Researcher: The antibody Fv covers an arginine-rich helix, the loop before it and a nearby hairpin on a DUF4224 domain-containing protein from Pseudomonadota.

The target is: MFLTEEEVAELTGYKRARDQVRWLERERFGFVIDGNGRPKVLREVVLARLGSVSSKRKEPQLRLA

The starting design is: VH: QVQLVQSGAEVKKPGASVKVSCKASGYTFTDHYMHWVRQAPGQGLEWIGYINIEFGTTHYNQKFKNRVTMTRDTSTSTAYMELSRLRSEDTAVYYCARAEIDDETLAELFDIWGQGTTLTVSS VL: DIQMTQSPSSLSASVGDRVTITCKASQSLSTDGNNYLNWYQQKPGKAPKLLIYAASSLQSGVPSRFSGSGSGTDFTLTISPVQAEDFATYYCQQENSYPYTFGAGTKLELK

Co-folded model of the target and the binder:
């Protein structure tokens, strides 16, 4: 599922598509460009890169520490 | 000295394809986007699209989608634009232009242009 | 697509005159506090040359007799005083959104 346009603006800090693409390229995010030139970013890509899930399976577990 | 040198004039028939080259020198080719702009005889300027030279990502004006392909060869510092299924309306001068980003304003400056490649499409 | 309307389509001037060329956009060109409007000069048989970027910033190597102003949808290029080498066609160009679009041009001719 792709981030909304608002979510891409929040992630990148820019509203103009050209600047969003530049930011995503420099930060090495995966994205594709749609027919209007706007970046489409998968939610999973953002979650994985920001460390909310290192491998989503589990459960167990445990409290670390 | 920074320059862009384009391939020579082309004469094509409707339905053919053309591939224009744009050789860069005097700067780090991969540090800049390359844009393509055309100008029909006696007319204004029309943006075709860009290629990010470093990553190869492209975006095209939807007017040309499915007919235009932009590529580059970083080993020869050369950008290419191919236009297929040519029509008489594609008769124009085709320019490559280097883009420089101004860090303060984020403006994209077409600061260096090729000399232009004349394409004539006629039956 | 953002439509760019230039006026006048042509004008005549003498060396030493002050001339003003306007460009109106069909949508605001202001995003994130910047105005994404550029001005280019083109002489016959030559590629365009960048004059002004971001509405009012002067490109390196361009004489200070060229100036730009405006914001939002309304922009102006001013040449004062006009020199012999300034007779050319001038284009505004927006880069606020894709596709990038140009005005139809304003031809400045010697009176």
């Amino acid at each position: 599922m792709f981030l909304t346009e608002e979510e891409v603006a929040e992630l990148t800090g820019y509203k103009r598509a050209r600047d969003q693409v530049r930011w995503l390229e420099r930060e090495r995010f995966g994205f594709v460009i749609d027919g209007n030139g706007r970046p489409k970013v998968l939610r999973e890509v953002v979650l994985a890169r920001l460390g909310s899930v290192s491998s989503k399976r589990k459960e167990p577990q445990l409290r670390l520490a | 000295q920074v320059q862009l040198v384009q391939s020579g004039a082309e004469v094509k028939k409707p339905g053919a394809s053309v591939k224009v080259s744009c050789k860069a020198s005097g700067y780090t080719f991969t540090d800049h986007y390359m844009h393509w702009v055309r100008q029909a005889p006696g007319q204004g300027l029309e943006w075709i699209g860009y290629i990010n030279i470093e990553f190869g990502t492209t975006h095209y004006n939807q007017k040309f989608k499915n007919r235009v392909t932009m590529t580059r060869d970083t080993s020869t510092s050369t950008a290419y634009m191919e236009l297929s299924r040519l029509r008489s309306e594609d008769t124009a001068v085709y320019y490559c232009a280097r883009a420089e980003i101004d860090d303060e304003t984020l403006a994209e400056l077409f600061d260096i242009w090729g000399q232009g490649t004349t394409l004539t499409v006629s039956s | 697509d953002i439509q760019m309307t230039q006026s006048p389509s042509s004008l005549s001037a003498s060396v030493g005159d002050r001339v003003t060329i306007t460009c109106k956009a069909s949508q605001s060109l202001s995003t994130d506090g910047n105005n994404y409007l550029n001005w280019y000069q083109q002489k016959p048989g030559k590629a365009p040359k960048l004059l002004i970027y971001a509405a009012s910033s002067l490109q390196s190597g361009v004489p200070s007799r060229f100036s730009g102003s405006g914001s939002g949808t309304d922009f102006t290029l001013t040449i004062s005083p006009v020199q012999a080498e300034d007779f050319a066609t001038y284009y505004c160009q927006q880069e606020n959104s894709y596709p990038y679009t140009f005005g139809a041009g304003t031809k400045l001719e010697l009176k």

Numbering is sequential along each chain, and binder residues carry VH or VL.

Modeller: Every binding effect here is estimated from modelled structures, without experimental testing.

Researcher: VH Y33 hydrogen-bonds to target E25, and VL Y98 rests against target R18 and G37. Evaluate the effect of VH Y33H with VL Y98I on affinity.

Modeller: Predicted affinity decreases sharply. No reliable binding arrangement emerges, so either tyrosine, or both, may matter.

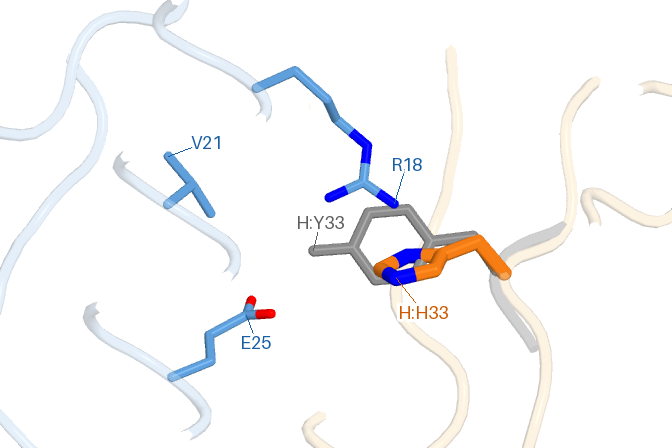
VH Y33H is overlaid on the parent pose near target R18, V21 and E25, with the old side chain gray, the new orange and target residues blue. The close-ups each come from a single predicted structure, whose polar contacts are dashed; the discussion ignores those that don't recur across predictions.

Researcher: How would VL Y98F alone, beside target R18 and G37, change the interaction?

Modeller: It would be expected to strengthen it, and this becomes the parent sequence. The ring keeps both contacts and adds target A17, suggesting that this spot suits an aromatic ring without the hydroxyl.

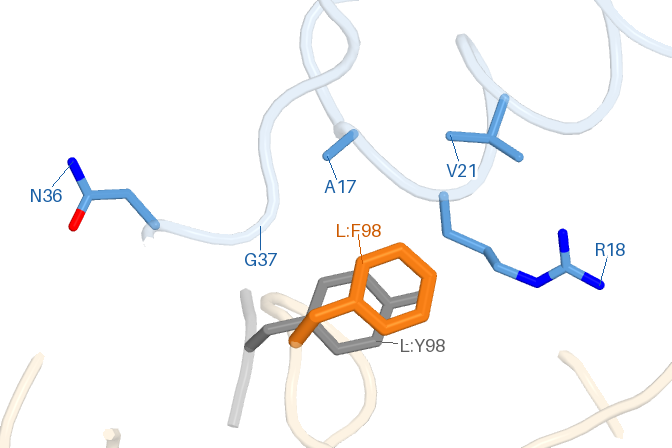
VL Y98F is shown with target A17, R18 and G37.

Researcher: VH T57 hydrogen-bonds to target E25, VL N96 grazes R16, and VL F98 holds those three contacts. Do VH T57I, VL N96D and VL F98G leave the target bound more firmly?

Modeller: No, less firmly in the prediction. VH I57 touches target E25 without the hydrogen bond, VL D96 still grazes R16, and VL G98 only brushes N36. Losing the ring plausibly contributes, though it isn't isolated.

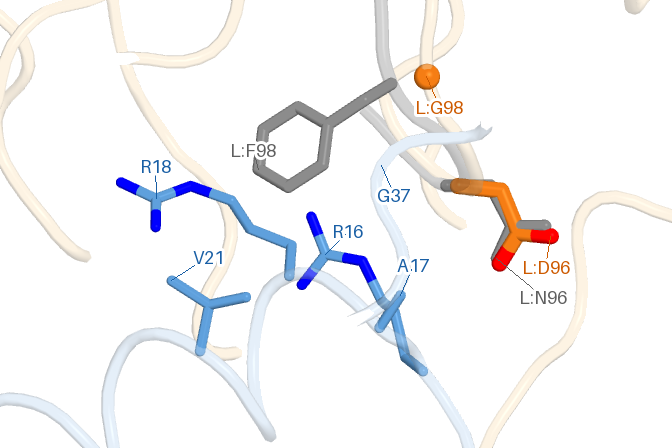
VL F98G and N96D are shown with target R16, A17, R18 and G37.

Researcher: VL D32 hydrogen-bonds to the target backbone at K15 and R16, despite the like-charged D19 nearby. Describe the predicted consequence of VL D32Y.

Modeller: Decline. It is steep, and the complex has no dependable placement. A bulky ring probably cannot reproduce aspartate's backbone bonds.

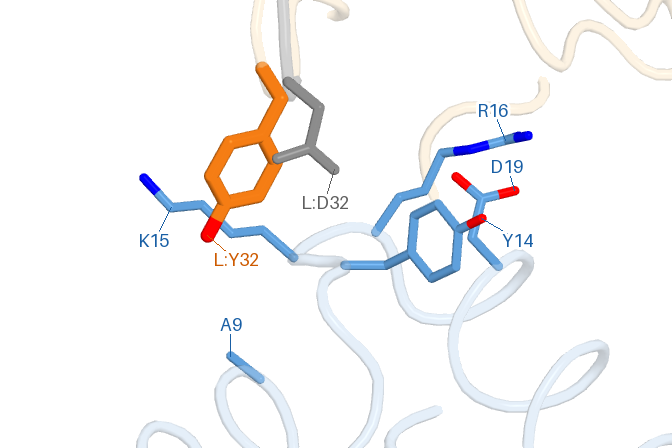
VL D32Y is overlaid on the parent pose near target K15, R16 and D19.

Researcher: VL E95 holds target R16 through a salt bridge and a backbone hydrogen bond. Evaluate the effect of VL E95Q.

Modeller: Computed affinity decreases greatly, leaving the binding geometry uncertain. Glutamine is similar in size but neutral, so the charge appears important.

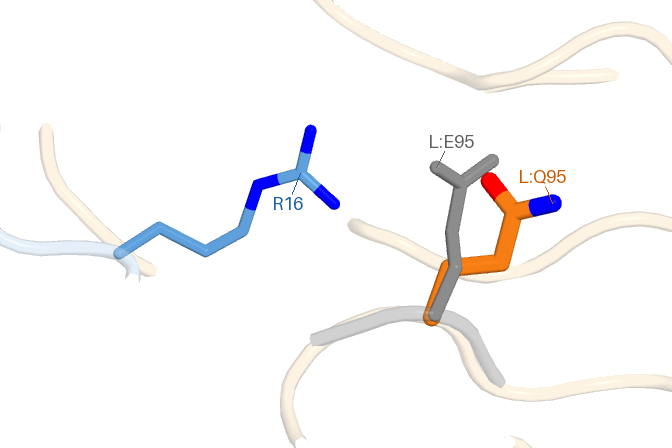
VL E95Q is overlaid on the parent pose beside target R16.

Researcher: VH L106 touches target Y14 and D19, with a backbone bond to R16. VH E108 pairs with target R18, and VL N96 grazes R16. How would VH L106F, VH E108G and VL N96I change the interaction?

Modeller: They are predicted to weaken it severely, with no trustworthy structure. Crowding or the missing carboxylate could be responsible.

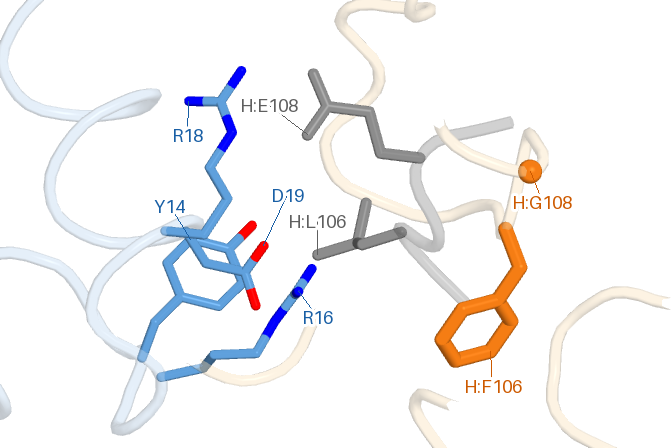
VH L106F and E108G are overlaid on the parent pose near target Y14, R16, R18 and D19.

Researcher: VH I101 touches target R22, VL E95 pairs with R16, and VL S97 has no lasting contact. I'm curious whether VH I101V, VL E95D and VL S97D hold the target more firmly.

Modeller: Yes, more firmly as modelled, and all three enter the parent sequence. VH V101 and VL D95 preserve their predecessors' contacts, while VL D97 adds a salt bridge to target R38. That bridge may explain the gain, though the changes come together.

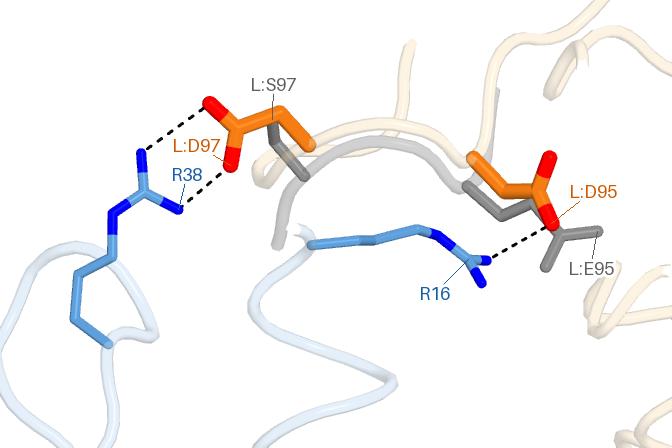
VL E95D and S97D are shown with target R16 and R38.

Researcher: VH F55 now lies against target R63, while VL D32 bonds to the backbone of target K15 and R16. What is predicted for VH F55Y with VL D32G?

Modeller: Decline. The loss is large, and no convincing pose remains. This fits a need for the aspartate, although the added hydroxyl could also contribute.

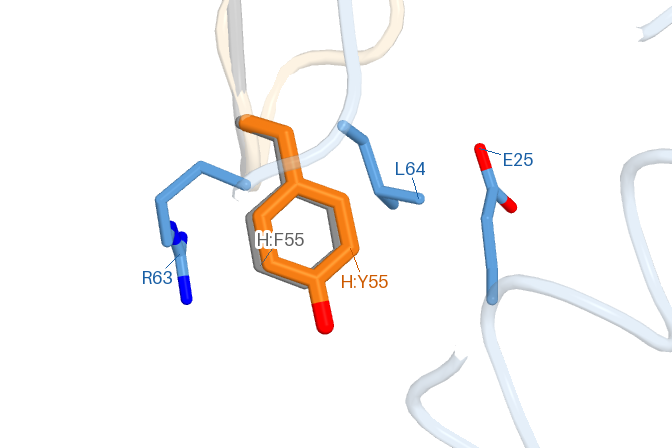
VH F55Y is overlaid on the parent pose near target E25, R63 and L64.

Researcher: VH Y50 scarcely reaches target V21 and I33, and VH V101 touches R22. Evaluate VH Y50W with VH V101I.

Modeller: Predicted affinity increases, and both join the parent sequence. VH W50 settles against target I33, VH I101 keeps R22, and VH D103 gains a salt bridge to R22. The larger ring may fill space better, but its share is unresolved.

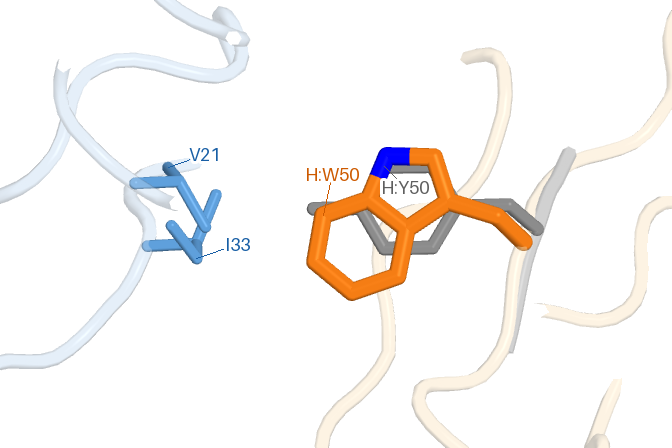
VH Y50W is shown with target V21 and I33.

Researcher: VH E108 pairs with target R18, VL D32 bonds to the K15 backbone, and VL Y36 leans on R16. How would VH E108M, VL D32Q and VL Y36D change the interaction?

Modeller: They would weaken it greatly, according to the prediction. The binder sits differently: VL D36 bridges target R16 and R18, VH M108 merely brushes R22, and VL Q32 has no stable partner. The new bridges apparently cannot replace what is lost.

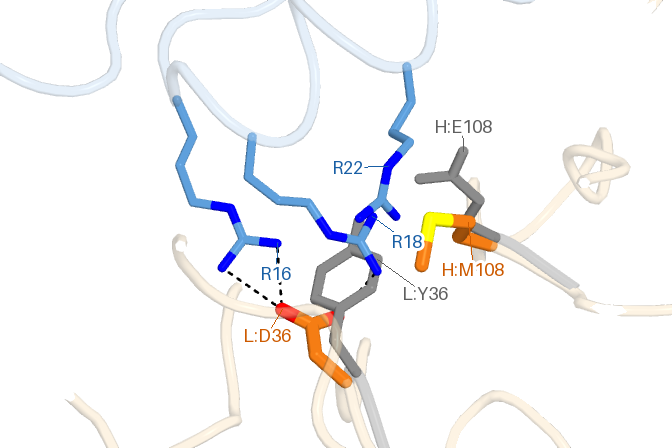
VL Y36D and VH E108M are shown near target R16, R18 and R22, with the parent overlaid on the new pose.

Researcher: VH D103 pairs with target R22, VL D97 pairs with R38, and VL T31 touches K15 and R16. Do VH D103T, VL T31E and VL D97Q bind the target more firmly?

Modeller: No, far less firmly in the model. VL E31 gains a salt bridge to target K15, but the bridges to R22 and R38 disappear, which looks like a poor trade.

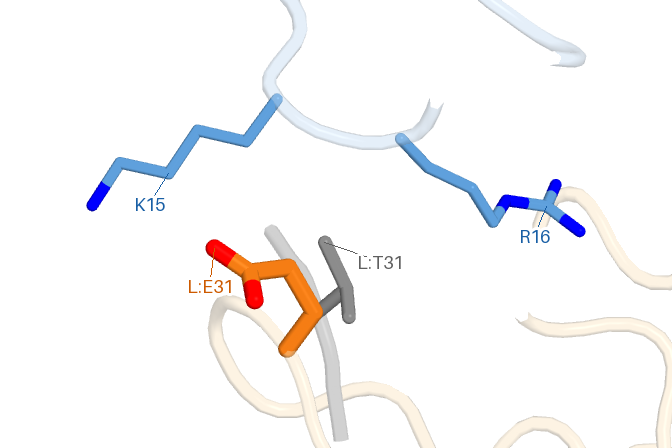
VL T31E is shown with target K15 and R16.

Researcher: Give a verdict on the predicted effect of VL Y36D alone, replacing the ring against target R16.

Modeller: Decline. It is large, even though the aspartate touches target R16 and forms a salt bridge with it. Contacts elsewhere are lost, including VH D103 with target R22, so the ring may help position the wider interface.

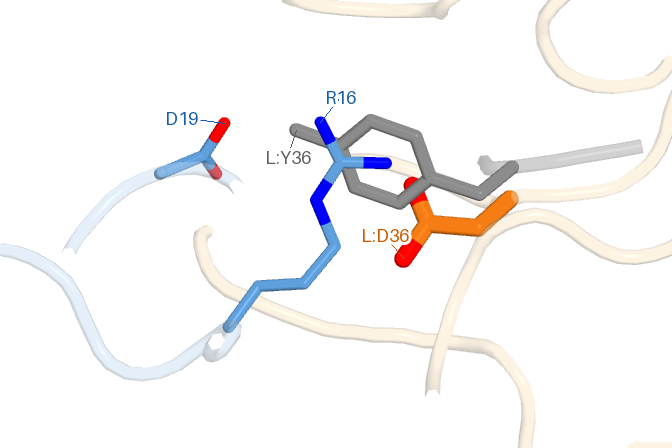
VL Y36D is shown with target R16 and D19.

Researcher: VH T58 grazes target I33, VL N96 grazes R16, and VL D97 pairs with R38. Evaluate VH T58K, VL N96R and VL D97G.

Modeller: Expected affinity decreases sharply. The binder shifts, and none of the new residues keeps a steady contact. Adding positive charges while removing an acid probably suits this basic surface badly.

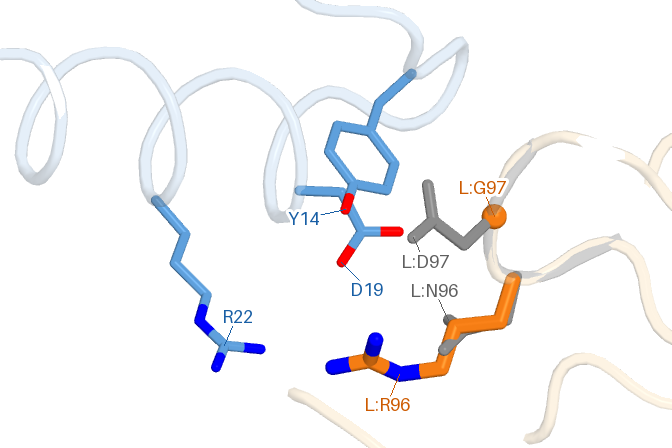
VL D97G and N96R are shown with target Y14, D19 and R22, with the parent overlaid on the new pose.

Researcher: VH H59 touches target I33 and G37, VL D95 pairs with R16, and VL F98 covers A17, R18 and G37. How would VH H59Y, VL D95E and VL F98L change the interaction?

Modeller: They are predicted to weaken it. VL E95 keeps its bonds, but VH Y59 retains only target I33, VL L98 just skims N36 and G37, and VH Q62 loses its hydrogen bonds to G35 and N36. A looser fit around the hairpin is a plausible cause.

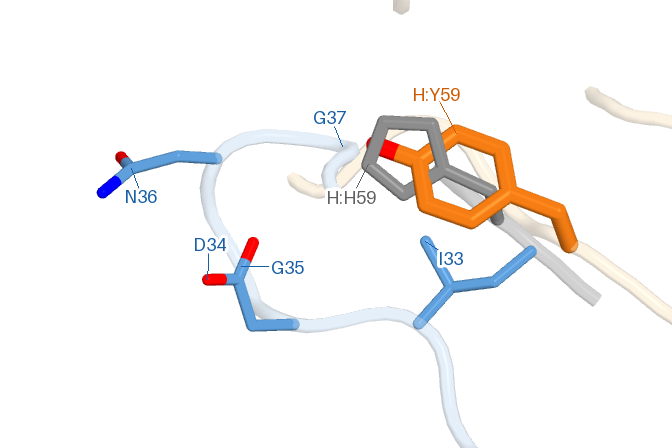
VH H59Y is shown with target I33 through G37.

Researcher: Does VH T58Y, where threonine only brushes target I33, leave the target bound more firmly?

Modeller: No, about as firmly by prediction, so the parent sequence stays. The tyrosine reaches target A65, but this contact at the chain's end seems to add little.

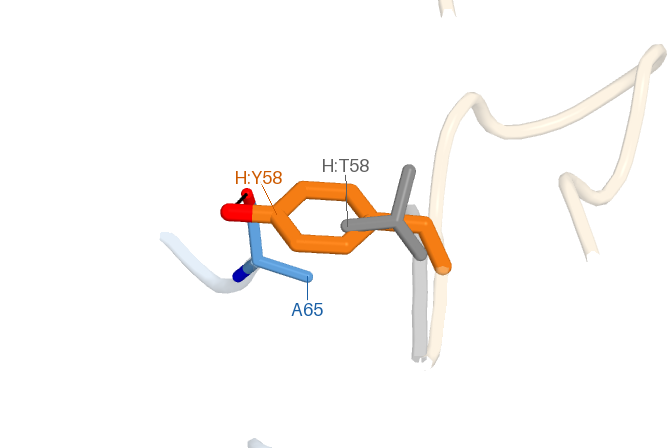
VH T58Y is shown with target A65.

Researcher: Which design comes out best overall?

Modeller: The one carrying VH Y50W and VL E95D, S97D and Y98F, with VH I101 restored. It has a confidently modelled interface and is predicted to bind far better than the start.

Its sequence is: VH: QVQLVQSGAEVKKPGASVKVSCKASGYTFTDHYMHWVRQAPGQGLEWIGWINIEFGTTHYNQKFKNRVTMTRDTSTSTAYMELSRLRSEDTAVYYCARAEIDDETLAELFDIWGQGTTLTVSS VL: DIQMTQSPSSLSASVGDRVTITCKASQSLSTDGNNYLNWYQQKPGKAPKLLIYAASSLQSGVPSRFSGSGSGTDFTLTISPVQAEDFATYYCQQDNDFPYTFGAGTKLELK

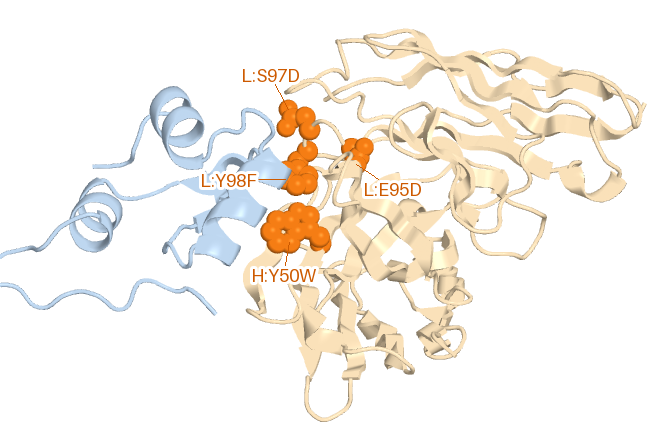
The whole complex shows the target in pale blue, the binder in pale orange and side chains differing from the start as orange spheres.

Researcher: What does this target want from a binder?

Modeller: The predictions favor acids facing the target's arginines: VL D95 for R16, VL D97 for R38, VH E108 for R18 and VH D103 for R22. They also favor aromatic packing, with VL Y36 against target R16, VL F98 over A17, R18 and G37, and VH W50 against I33. VL D32 supplies a short hydrogen-bonding side chain for the target's K15 backbone.

Around these, VH Y33 and N52 hydrogen-bond to target E25, VH H59 and Q62 hold the hairpin, and aliphatic VH I101 and L106 meet target R22 and Y14, respectively. The evidence is clearest at VL positions 32, 36, 95 and 98, where single changes isolate the effects.

The predictions argue against putting a bulky ring at VL 32, neutralizing VL 95 or trading the VL 36 ring for an acid, even one that makes a salt bridge. Less directly, they discourage removing the VL 98 ring or adding positive charge near this surface.